Substitutions in a nanobody against a Pseudomonas antirestriction protein

Target, the antirestriction protein: MSCVFRSFGRYSVTIEQYAQNVMRESCAAYSGGLWDYYELSNAGFYMVPTGADTYQVSRSNYFEGELSAEAVGIMVTLAAIMTAWGRYEIDLMGLRYESLIDYAREHAEWPLIRAALD

Starting nanobody, numbered sequentially along the chain: QVQLVESGGGLVQPGGSLRLSCAASGFTFRYSVMNWYRQVPGQGLEWVTSIGIFGRTNYADSVKGRFTVSRDNPKSTVSLQMNSLKPEDTGVYYCMAQPKIRPDDKHWGQGTQVTVSS

Folding the sequences together gives this model.
Amino acid sequence: MSCVFRSFGRYSVTIEQYAQNVMRESCAAYSGGLWDYYELSNAGFYMVPTGADTYQVSRSNYFEGELSAEAVGIMVTLAAIMTAWGRYEIDLMGLRYESLIDYAREHAEWPLIRAALD
Amino acid sequence: QVQLVESGGGLVQPGGSLRLSCAASGFTFRYSVMNWYRQVPGQGLEWVTSIGIFGRTNYADSVKGRFTVSRDNPKSTVSLQMNSLKPEDTGVYYCMAQPKIRPDDKHWGQGTQVTVSS
């Protein structure tokens, strides 16, 4: 059973697609490729693009900045979960969002991740 | 069910201060971008300020440096501190919420009158 399926069940493909869409919208240099998946001890989940060590991010809220692959992965996964939460309105999305937020707040790049999402 | 109630408006002399408050209920306040708009006599609605879900603030040029927006998520309130008020600030001030969950569902208050006059 895949990591993303354990976290999202039937919504797994949707979460993956939403995260990749946010990545395409946020990073002009992103051209697809493989992603690494991470499960957290607090039941959180995020996915990380493997094509570069860092990415230049531009968001519709006027954020501009360079983020590591891990930080951009956390950012796009949070955005994907929020979009799915808004569309499906199921408790699972809220639980995954809060678990990943708790992890993200401890990340060295949290100020950039927060600014990109705000 | 959804409710936004503005308060704190009134009559004030030029150079004076007012603090507006907006009490919210019936929606996911902490995951909503909160906004202040104003209706100036003889003009359309004018955006005044926004505060994001993580506290990032933005202001219209006409109010920058004089107005301060803040939010209190536990109390589900957004506040607008207005200093150095000018006659041009006269209008009806509206609180508007844009939720991240169901993002097409904007919510508007009924407004509070601010009058800046000698």

All structures and effects described here come from computational prediction, not from measurement.

1. The first candidate carries R56G in CDR2. Binder R56 hydrogen-bonds to the backbone of target N61, lies against target D118 and bonds to it through its own backbone. The candidate outperforms the starting design in silico and becomes the running best. Glycine retains only the backbone bond to D118, which suggests that the main chain matters here and that the arginine side chain costs more than it contributes.

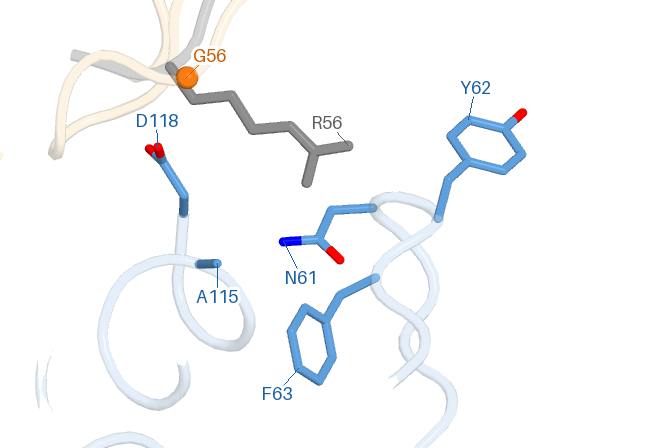
R56G near target N61 and D118, with the old side chain in gray, the new one in orange and target residues in blue. These views use one predicted model apiece and draw its polar contacts as dashes; only those that persist from model to model count as bonds in the text.

2. G55S+K100W alters a CDR2 glycine that grazes target D118 and a CDR3 lysine that rests on target M82. Predicted binding is weaker, and the running best stands. The candidate cannot be placed reliably on the target. A bulky tryptophan may fit poorly beside M82, but the pair does not separate its effect from that of the serine.

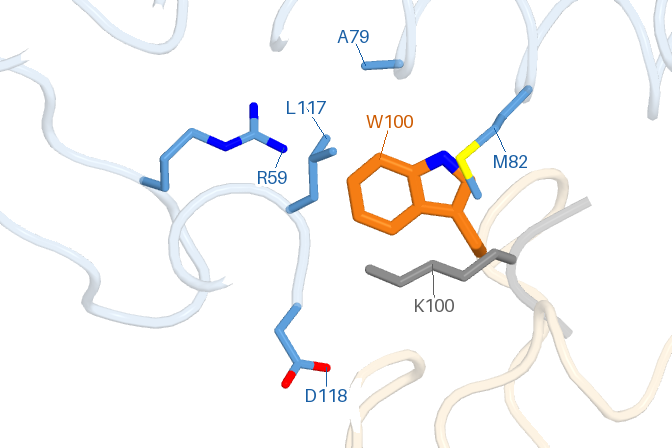
K100W with target M82, L117 and D118.

3. In I53L+R102S, the original CDR2 isoleucine makes a backbone hydrogen bond to target D118, while the CDR3 arginine forms a salt bridge with target E89 and bonds to the backbone of target G86. The candidate scores below the running best and is dropped. L53 preserves the backbone bond, but S102 has no lasting contact with the target. The short serine probably cannot reach E89, although the leucine could also contribute to the loss.

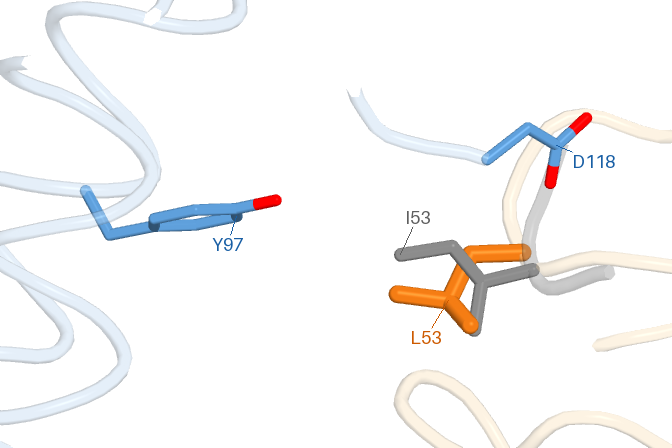
I53L with target Y97 and D118.

4. K100A shortens the binder lysine that lies against target M82. The substitution is predicted to be deleterious and is not kept. No dependable binding pose emerges, suggesting that a methyl group cannot stand in for the long, charged side chain.

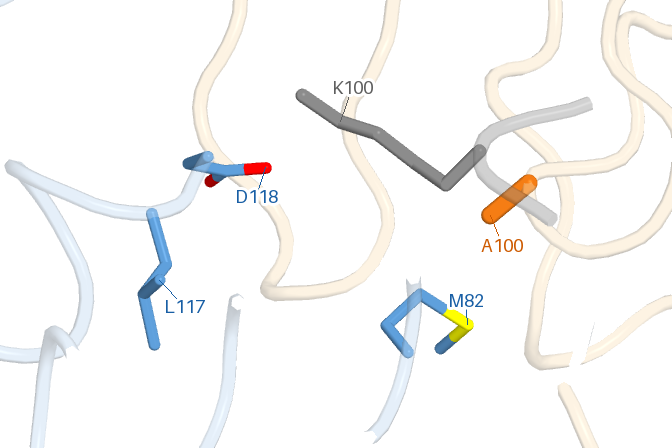
K100A beside target M82, L117 and D118.

5. G52A adds a methyl group to a CDR2 glycine in marginal contact with target D118. The effect is predicted to be neutral, so G52 stays. Alanine sits against D118, but binder I101 loses contact with target M82 and binder R102 loses its bond to target G86. The local gain may be offset by these losses in CDR3.

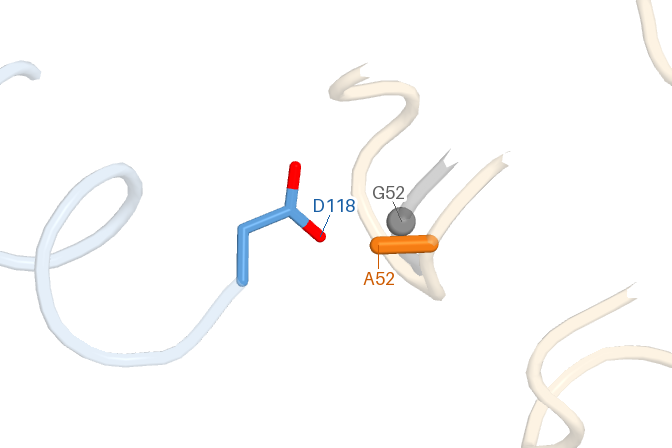
G52A next to target D118.

6. K100R exchanges the lysine at target M82 for another positively charged residue. This candidate underperforms the running best in silico and is set aside. Arginine still contacts M82, but the bond from binder R102 to the backbone of target G86 disappears. Charge alone thus seems insufficient, and the broader guanidinium group may disturb the loop.

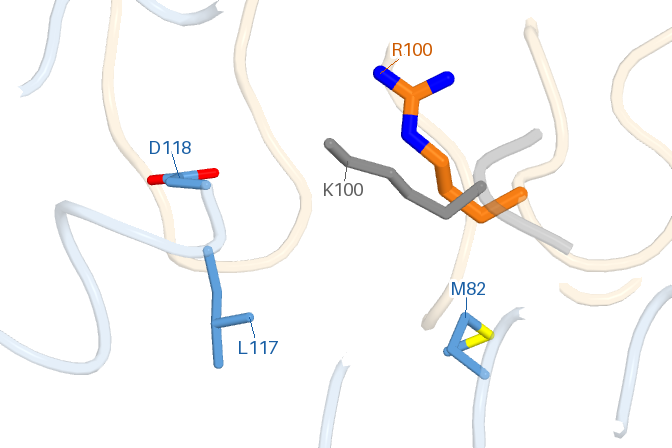
K100R with target M82, L117 and D118.

7. I101L replaces the binder's CDR3 isoleucine, which contacts target M82 and W85. The candidate is expected to be a stronger binder and becomes the running best. Leucine keeps both contacts and extends to target G86, although binder R102 gives up its bond to that residue. Moving the branch one carbon farther from the backbone probably gives a better fit to this nonpolar face of the helix.

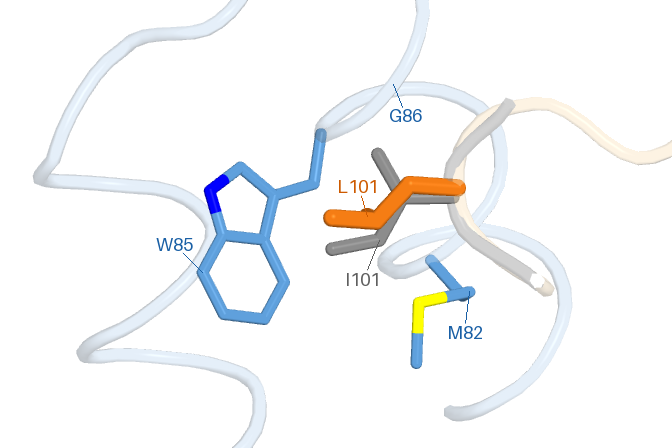
I101L against target M82, W85 and G86.

8. G56P places proline at the binder glycine whose backbone bonds to target D118. Predicted binding is much weaker, and G56 is retained. The candidate has no reliable pose. Proline lacks an amide hydrogen and restricts the main chain, so it plausibly removes the bond to D118 and distorts the CDR2 turn.

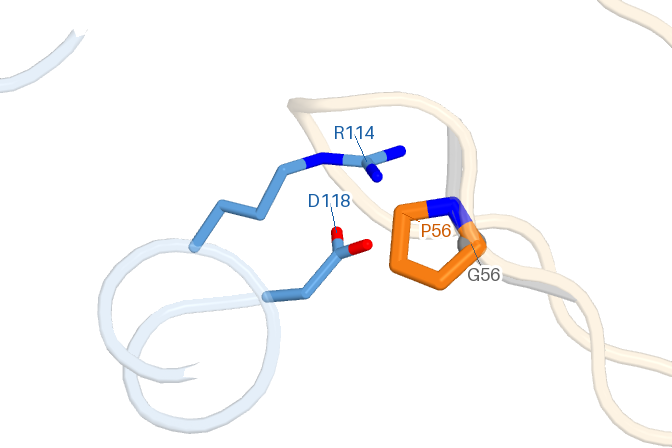
G56P overlaid on the earlier design's pose, with target R114 and D118.

9. R102W puts an aromatic residue in place of the binder arginine that pairs with target E89. The candidate scores level with the running best and is not adopted. Tryptophan lies against E89 and hydrogen-bonds to the backbone of target G86. These contacts appear to compensate for the salt bridge, so a positive charge is probably not essential here.

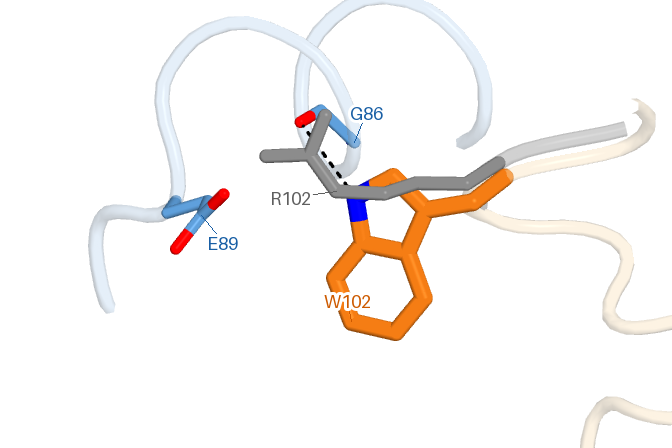
R102W with target G86 and E89.

10. F54Y adds a hydroxyl to the CDR2 phenylalanine, which nestles among target I101, W110, R114, L117 and D118 and makes backbone bonds to R114 and D118. The candidate is expected to be a weaker binder and is discarded. Tyrosine keeps the same neighbors and gains a hydrogen bond to target Y97, but loses the backbone bond to R114. The new bond may not repay the cost of burying a hydroxyl in a largely nonpolar pocket.

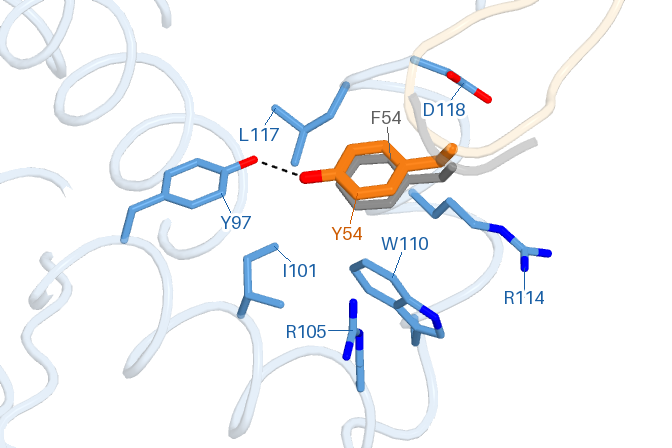
F54Y among target Y97, I101, W110, R114, L117 and D118.

11. R30K changes the CDR1 arginine that forms a salt bridge with target E98. Predicted binding is essentially unchanged, and R30 remains. Lysine makes the same salt bridge, so either positive side chain seems adequate.

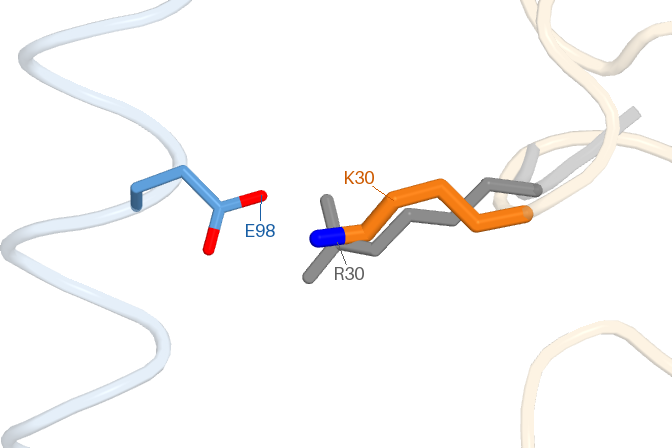
R30K opposite target E98.

12. P99S+R102K alters two CDR3 residues, a proline with no persistent target contact and the arginine paired with target E89. The candidate scores above the running best, and both substitutions are carried forward. S99 also makes no persistent contact, while K102 keeps the salt bridge and bonds to the backbone of target G86. Lysine may suit this spot better, or removing proline may let the loop settle. Neither substitution is tested alone.

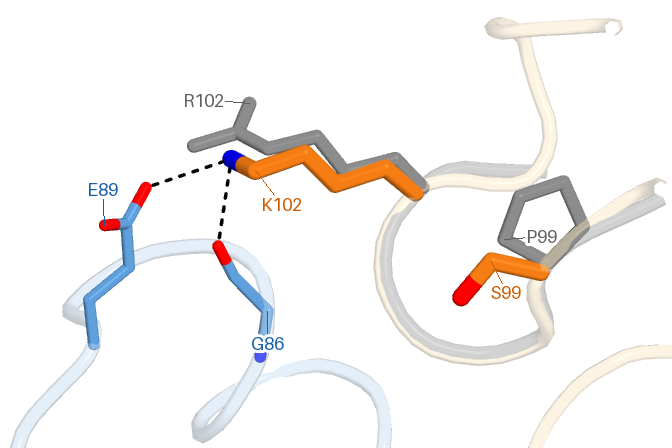
R102K and P99S with target G86 and E89.

13. G55N introduces an amide side chain at the binder glycine that skims target D118. The substitution is predicted to be neutral and is not retained. Asparagine is equally peripheral to D118, so the position apparently has room for this side chain but offers it no useful partner.

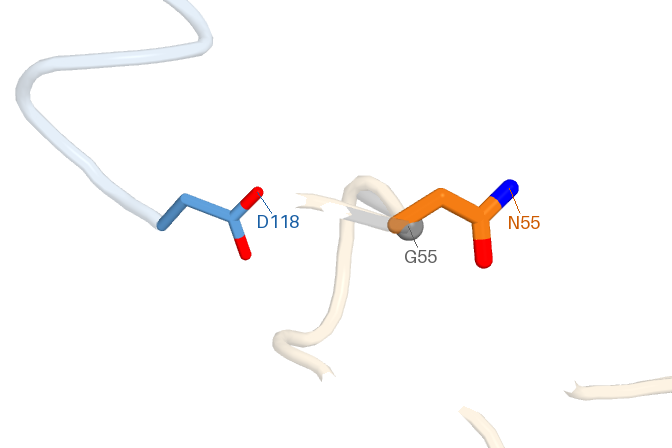
G55N near target D118.

14. Y31F removes the hydroxyl from the CDR1 tyrosine, which lies against target M82, W85 and Y97 and hydrogen-bonds to target E98. The substitution is predicted to be beneficial and joins the running best. Phenylalanine keeps the ring contacts without the bond to E98. Elsewhere, binder K100 gains a bond to the backbone of target D118, and binder R30 is no longer close to the like-charged target R105. Binder L101 leaves target G86, which binder K102 now touches without a hydrogen bond. The patch probably prefers a wholly nonpolar ring, though these wider shifts may also contribute.

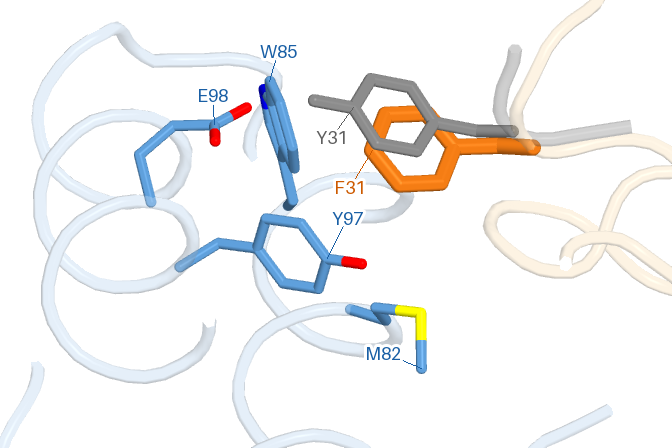
Y31F with target M82, W85, Y97 and E98.

15. I53V trims a carbon from the binder isoleucine whose backbone bonds to target D118. The candidate underperforms in silico, leaving the running best in place. Valine keeps the bond, so the contacts do not explain the loss. Since the leucine-containing candidate also scores lower, the shape of isoleucine may help support the loop.

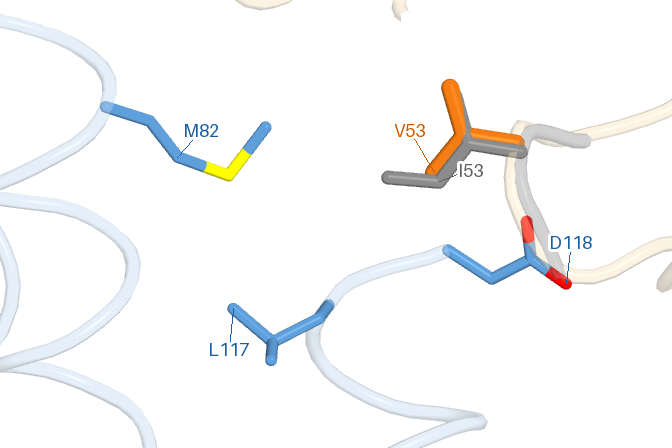
I53V with target M82, L117 and D118.

16. F54W enlarges the binder ring that now contacts target W110, R114, L117 and D118 and makes a backbone bond to D118. Predicted binding is about the same, and F54 stays. Tryptophan keeps that bond and reaches target I101 and R105, but loses L117. Contact with target G86 passes from binder K102 to L101. The pocket seems to accept a larger ring by trading contacts, with no net benefit.

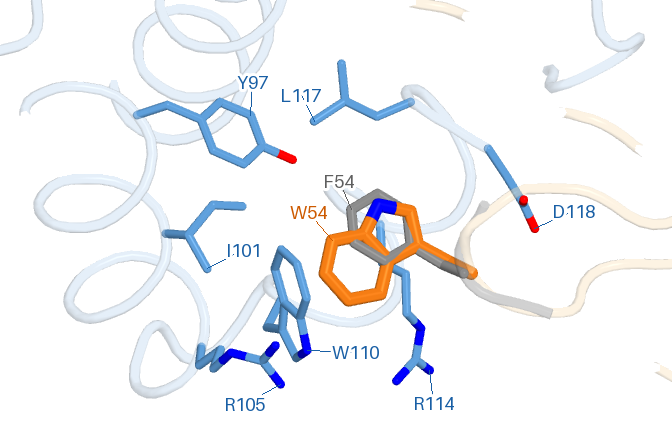
F54W among target I101, R105, W110, R114, L117 and D118.

17. F31Q+G52V replaces the binder ring on target M82, W85 and Y97, along with the glycine at the edge of target D118. The candidate scores far below the running best and is rejected. No trustworthy pose is found. Polar glutamine probably covers the hydrophobic patch poorly, and branched valine may crowd D118, but their shares of the loss cannot be separated.

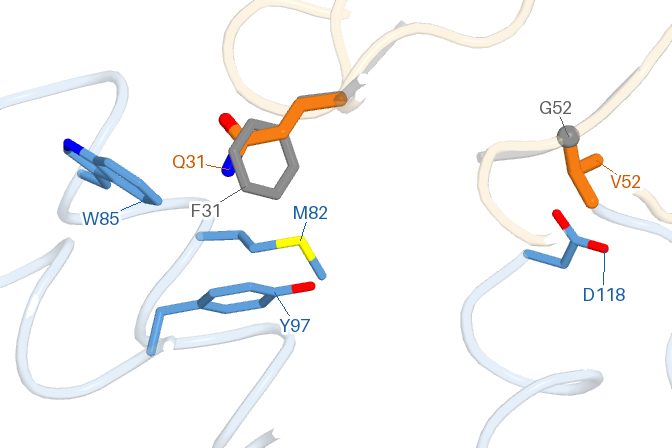
F31Q and G52V overlaid on the earlier design's pose, with target M82, W85, Y97 and D118.

18. L101F substitutes a ring for the binder leucine on target M82 and W85. The candidate is expected to be a weaker binder, so L101 is kept. Phenylalanine holds both contacts and reaches target G86, while binder K102 loses its contact there. The rigid ring may fit the helix less well or displace its neighbor.

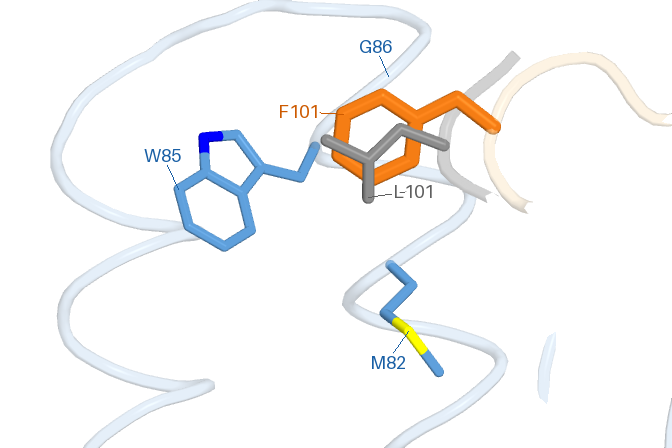
L101F against target M82, W85 and G86.

The best design overall is candidate 14, which carries Y31F+R56G+P99S+I101L+R102K. It scores far above the starting nanobody, and its interface is predicted with confidence.

Final nanobody: QVQLVESGGGLVQPGGSLRLSCAASGFTFRFSVMNWYRQVPGQGLEWVTSIGIFGGTNYADSVKGRFTVSRDNPKSTVSLQMNSLKPEDTGVYYCMAQSKLKPDDKHWGQGTQVTVSS

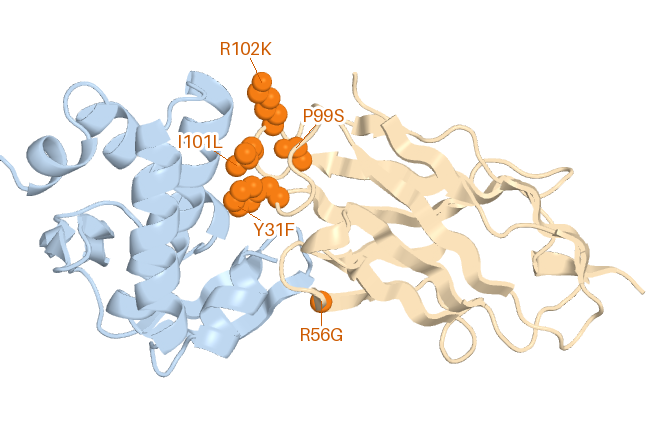
The final complex, with the target in pale blue, the binder in pale orange and side chains that differ from the start as orange spheres.

The predictions favor a binder that covers two hydrophobic sites on this target. The helical patch at target M82, W85 and Y97 takes a nonpolar ring at binder position 31, with leucine at binder position 101 preferred to isoleucine or phenylalanine beside M82 and W85. The pocket at target W110, R114 and L117 takes phenylalanine or tryptophan at binder position 54. At both aromatic positions, tyrosine scores below phenylalanine despite the hydrogen bond its hydroxyl makes.

Target D118 anchors CDR2 through the backbone of binder positions 53, 54 and 56, with isoleucine favored at 53 and glycine at 56. Lysine is preferred at binder position 100, where it bonds to the backbone of target L117 and D118 in the final design. Arginine or lysine at binder position 30 pairs with target E98, and lysine at 102, introduced together with serine at 99, pairs with target E89. The predictions argue most strongly against proline at 56 and against combining glutamine at 31 with valine at 52, and they also disfavor valine at 53 and every tested replacement of K100.